Q: The target is an integrase/recombinase from Salmonella enterica.

Target sequence: MKANPAKGVSAPKAPRHLPKNIDVDDVNRLLDIDLNDPLAVRDRAMLEVMYGAGLRLSELVGLDIKHLDLDTGEVWVMGKGSKERRLPIGRNAVTWIEHWLDLRGLFASDEEALFLSKLGKRIFRA

Starting nanobody: QVQLQESGGGLVQPGGSLRLSCAASGTILSDNLTGWYRQAPGKERELVASISRRGRTIYAESVEGRFTISRDNVKNTLYLQMNSLKPEDTAMYYCRDWENMSWGQGTQVTVSS

A: All structures and binding effects discussed here are computed predictions, not laboratory measurements.

Q: What happens with aspartate in place of the binder's Asn100, a CDR3 residue with no lasting target contact?

A: It is predicted to improve binding, and this variant becomes the baseline. Asp100 makes no lasting contact either. The binder shifts on the target, but the contacts do not explain the gain.

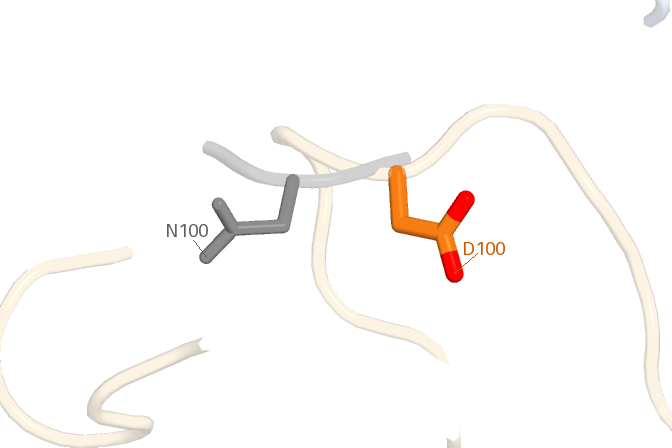
Aspartate (orange) in place of Asn100 (gray), with no target residue (blue in other close-ups) near enough to draw. Here and below, any dashes link polar atoms that lie close in one sampled model; only those that persist from model to model count as bonds in the text.

Q: In CDR2, Ser52 lies against the target's Glu98 and hydrogen-bonds to it. What about isoleucine in its place?

A: That is expected to hurt badly. No reliable bound arrangement emerges, perhaps because the branched side chain lacks a hydroxyl and needs more room.

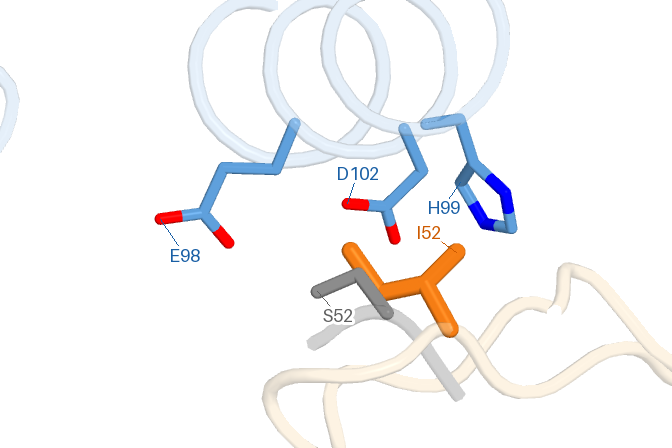
Isoleucine in place of Ser52, with target Glu98, His99 and Asp102.

Q: And arginine in place of Leu33, the CDR1 residue resting on the target's His99, Asp102 and Leu103?

A: The mutation is predicted to be very damaging, leaving the binder's placement uncertain. A long, charged side chain probably fits poorly where leucine meets this helix.

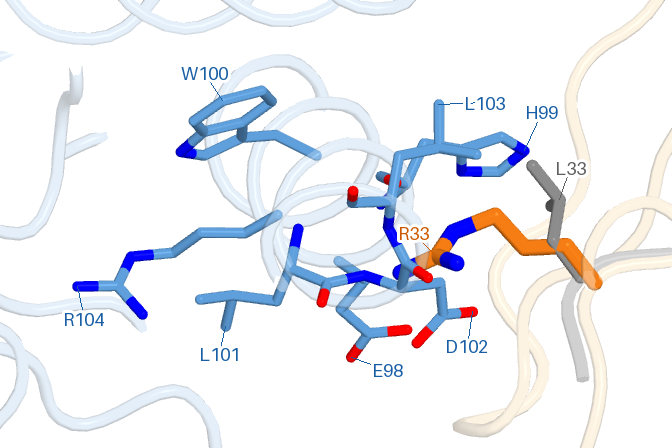
Arginine in place of Leu33, overlaid on the baseline pose near target His99, Asp102 and Leu103.

Q: CDR2's Arg56 touches the target's Thr95 and forms a salt bridge with Glu98. How does lysine fare in its place?

A: It is predicted to impair binding severely, and no convincing complex forms. Lysine keeps the positive charge, so charge alone seems insufficient here.

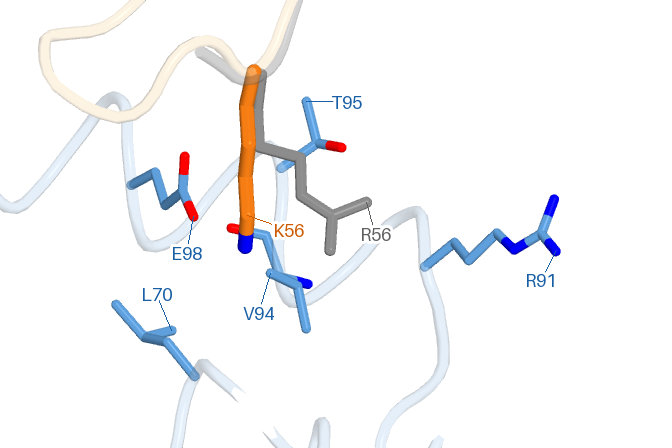
Lysine in place of Arg56, overlaid on the baseline pose near target Thr95 and Glu98.

Q: What about aspartate in place of CDR2's Ile58, which lies against the target's Thr95, Trp96 and His99?

A: This is expected to hurt greatly. The binder finds no clear position, plausibly because a carboxylate is costly to bury against these rings and offers less nonpolar surface.

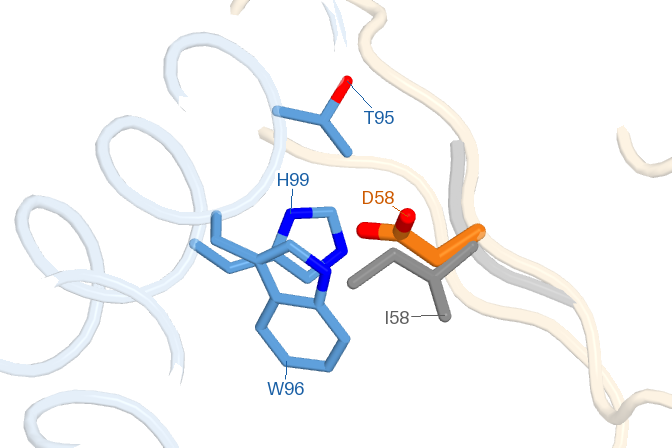
Aspartate in place of Ile58, overlaid on the baseline pose near target Thr95, Trp96 and His99.

Q: Ser50 in CDR2 hydrogen-bonds to the target's His99. What does proline do in its place?

A: Proline is predicted to be highly damaging, with no dependable docking. Its side chain cannot make that bond, and its ring may distort the binder's backbone.

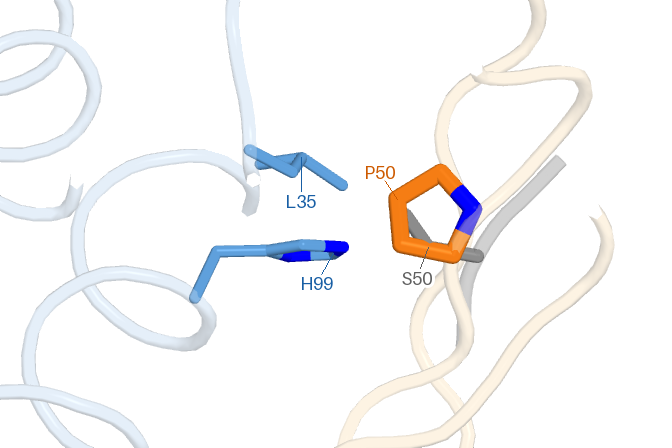
Proline in place of Ser50, overlaid on the baseline pose near target Leu35 and His99.

Q: And serine in place of Arg56, which meets the target's Thr95 and pairs with Glu98?

A: Serine is expected to help, and it joins Asp100 in the baseline. It still touches Thr95, and a hydrogen bond to Glu98 replaces the salt bridge. The binder moves, its Ser52 losing a hydrogen bond to Glu98 but gaining contact with the target's His99. A short polar residue may let CDR2 settle in a way that neither arginine nor lysine allows.

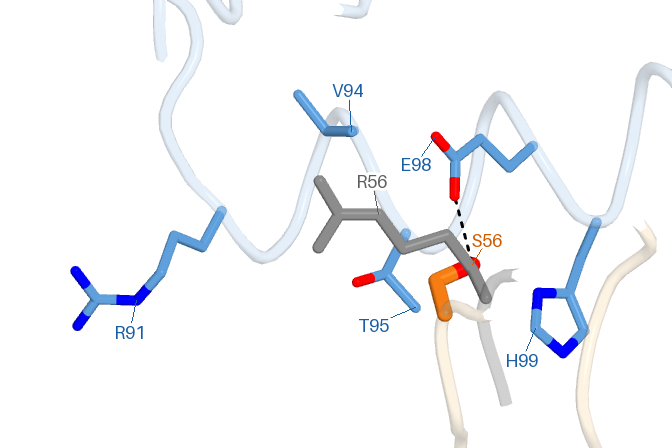
Serine in place of Arg56, with target Thr95, Glu98 and His99.

Q: CDR2's Arg54 touches the target's Leu70 and forms salt bridges with Asp71 and Glu98. What about lysine in its place?

A: That is predicted to impair binding. The pose changes, and Lys54 merely rests against Glu98, without either salt bridge or the Leu70 contact. Arginine's broad guanidinium group probably spans the two acids better than a single amine.

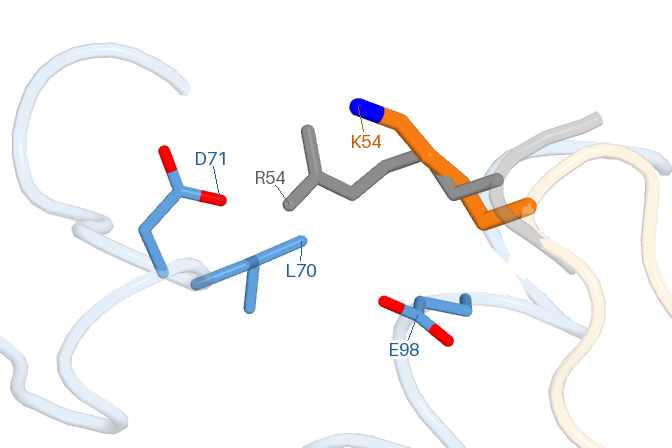
Lysine in place of Arg54, with target Leu70, Asp71 and Glu98.

Q: Consider phenylalanine in place of Trp98 together with tryptophan in place of Glu99, both in CDR3. Trp98 touches the target's Leu35, Asn36 and Leu103 and hydrogen-bonds to Leu35's backbone, while Glu99 has no regular partner.

A: The pair is predicted to be advantageous, and both enter the baseline. Phe98 stays against Leu35 and Asn36 but loses the hydrogen bond and Leu103, while Trp99 reaches the target's Gly105 and Leu106. As the binder shifts, its Arg96 gains a hydrogen bond to Asn36 and its Ser52 leaves the target's His99. The new nonpolar contact may outweigh the losses, though neither mutation can be credited alone.

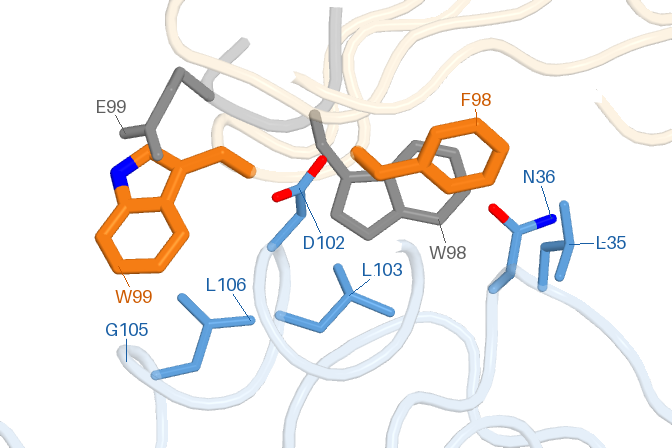
Phenylalanine in place of Trp98 and tryptophan in place of Glu99, with target Leu35, Asn36, Gly105 and Leu106.

Q: What about glutamate in place of CDR1's Asp31, which makes no persistent target contact?

A: It is predicted to be tolerated, with essentially no change, so the baseline keeps aspartate. Glu31 also lacks a steady partner, which likely explains the indifference.

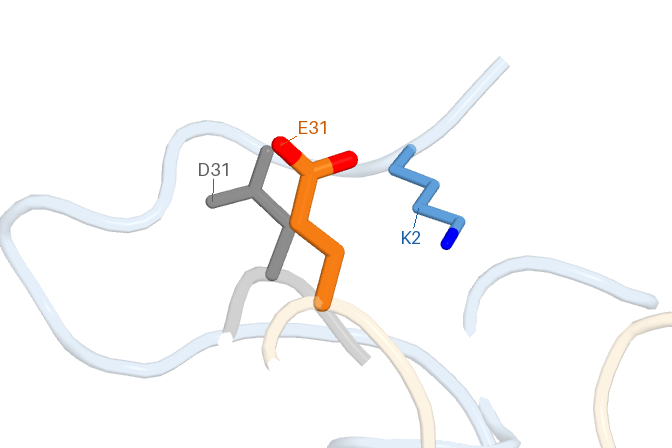
Glutamate in place of Asp31, with target Lys2.

Q: And asparagine in place of Leu33, against the target's His99, Asp102 and Leu103?

A: Asparagine is expected to hurt severely, and the complex becomes poorly defined. Although close to leucine in size, it is probably too polar for this spot.

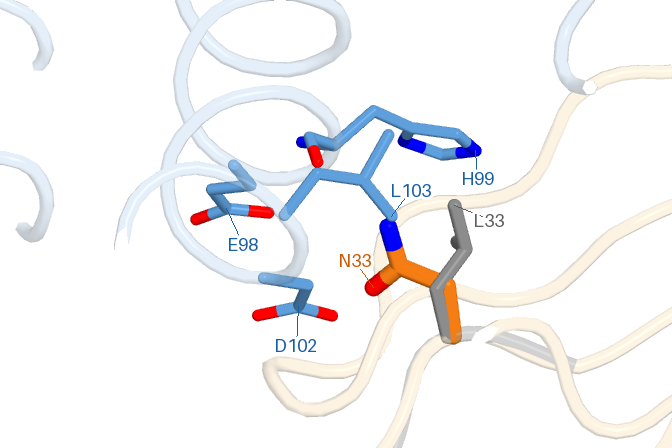
Asparagine in place of Leu33, overlaid on the baseline pose near target His99, Asp102 and Leu103.

Q: How does threonine fare in place of Leu33, on that same patch?

A: It is predicted to impair binding greatly. In a shifted pose, Thr33 hydrogen-bonds to the target's Asp102, while the binder's Ser52 and Phe98 gain contact with His99 and Leu103, respectively. These additions apparently cannot replace leucine's packing.

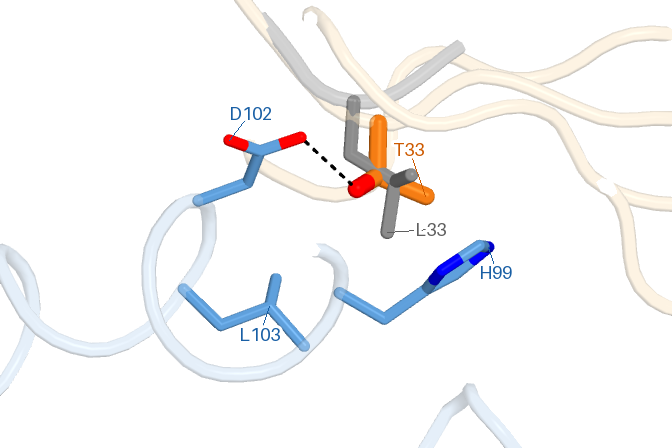
Threonine in place of Leu33, with target His99, Asp102 and Leu103.

Q: What about tyrosine in place of Ser50, the hydrogen-bond partner of the target's His99?

A: This variant is predicted to be very damaging, with no trustworthy binding geometry. Tyrosine has a hydroxyl too, but its ring probably crowds a space suited to serine.

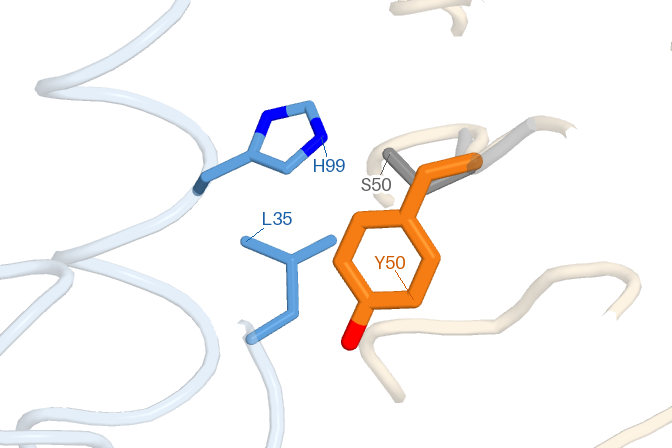
Tyrosine in place of Ser50, overlaid on the baseline pose near target Leu35 and His99.

Q: Take methionine in place of Leu33 with threonine in place of Ile58. Both original residues touch the target's His99, with Leu33 also meeting Asp102 and Leu103, and Ile58 meeting Thr95 and Trp96.

A: Together they are expected to hurt badly, and the binder cannot be placed with confidence. Flexible methionine and smaller, more polar threonine may loosen the fit along the helix, but their effects cannot be separated.

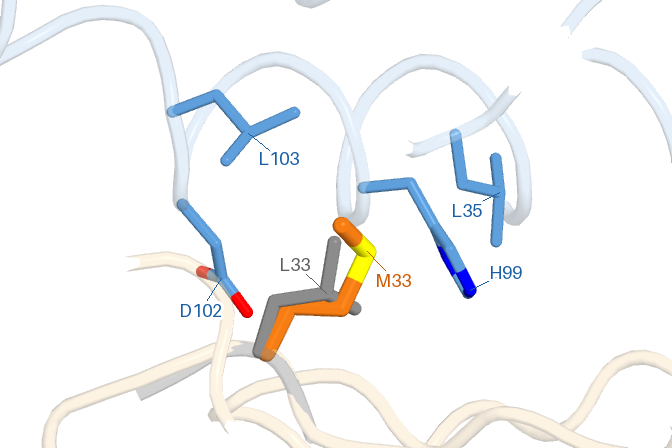
Methionine in place of Leu33, overlaid on the baseline pose near target His99, Asp102 and Leu103.

Q: And isoleucine in place of Leu33, beside the target's His99, Asp102 and Leu103?

A: It is predicted to impair binding severely. Yet Ile33 touches the same three residues, and the binder's Ser52 gains contact with His99. The contacts do not explain the loss, though branching nearer the backbone might strain the fit.

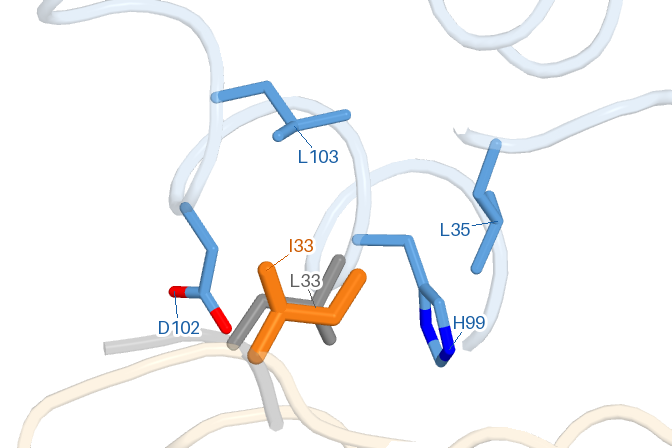
Isoleucine in place of Leu33, with target His99, Asp102 and Leu103.

Q: What about tyrosines in place of both Ser52 and Arg53 in CDR2? Ser52 touches the target's Glu98. Arg53 lies against Asp102, holds it through a salt bridge and a backbone hydrogen bond, and also bonds to Leu101's backbone.

A: The combination is predicted to be highly damaging, and no clear bound pose remains. Crowding at position 52, loss of the salt bridge, or both could be responsible.

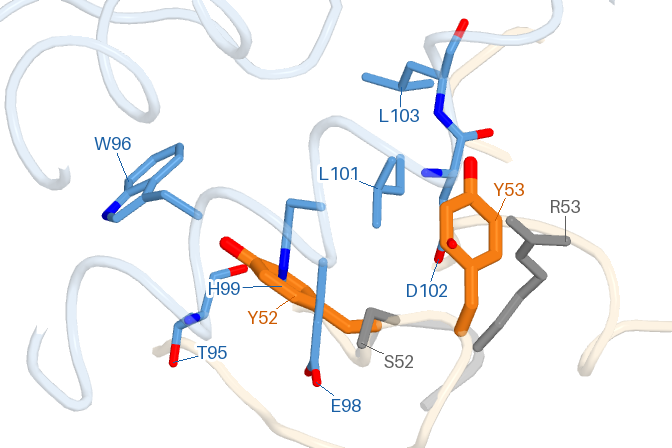
Tyrosines in place of Ser52 and Arg53, overlaid on the baseline pose near target Glu98, Leu101 and Asp102.

Q: Which design comes out best overall?

A: The one carrying Ser56, Phe98, Trp99 and Asp100. Together these mutations are predicted to improve binding greatly over the start, and the interface is modelled with confidence.

Final sequence: QVQLQESGGGLVQPGGSLRLSCAASGTILSDNLTGWYRQAPGKERELVASISRRGSTIYAESVEGRFTISRDNVKNTLYLQMNSLKPEDTAMYYCRDFWDMSWGQGTQVTVSS

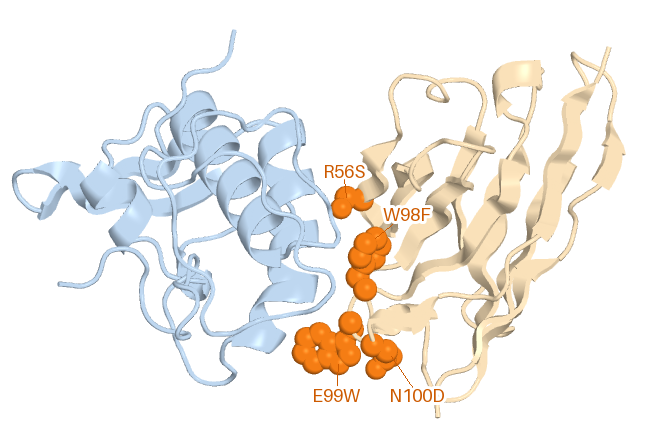
The final complex, with the target pale blue, the binder pale orange and the changed side chains as orange spheres.

Q: What does this target want from a binder?

A: The predictions favor nonpolar packing around the target's His99, supplied by the binder's Leu33 and Ile58. At position 33, even isoleucine is a poor substitute. They also favor arginines facing the target's acids: Arg53 at Asp102, and Arg54 between Asp71 and Glu98.

Small polar side chains are preferred at binder positions 50, 52 and 56, where serines meet the target's Glu98 and His99. In CDR3, the favored aromatic pair of Phe98 and Trp99 covers the target's Leu35, Asn36, Gly105 and Leu106. The binder's Leu47 also touches Leu35, and its Tyr37 and Arg96 hydrogen-bond to Asn36. Its Asp100 is favored without any steady contact.

The predictions argue against replacing Leu33, putting aspartate at 58 or proline at 50, adding bulk at 50 or 52, and treating lysine as a stand-in for arginine at 54 or 56.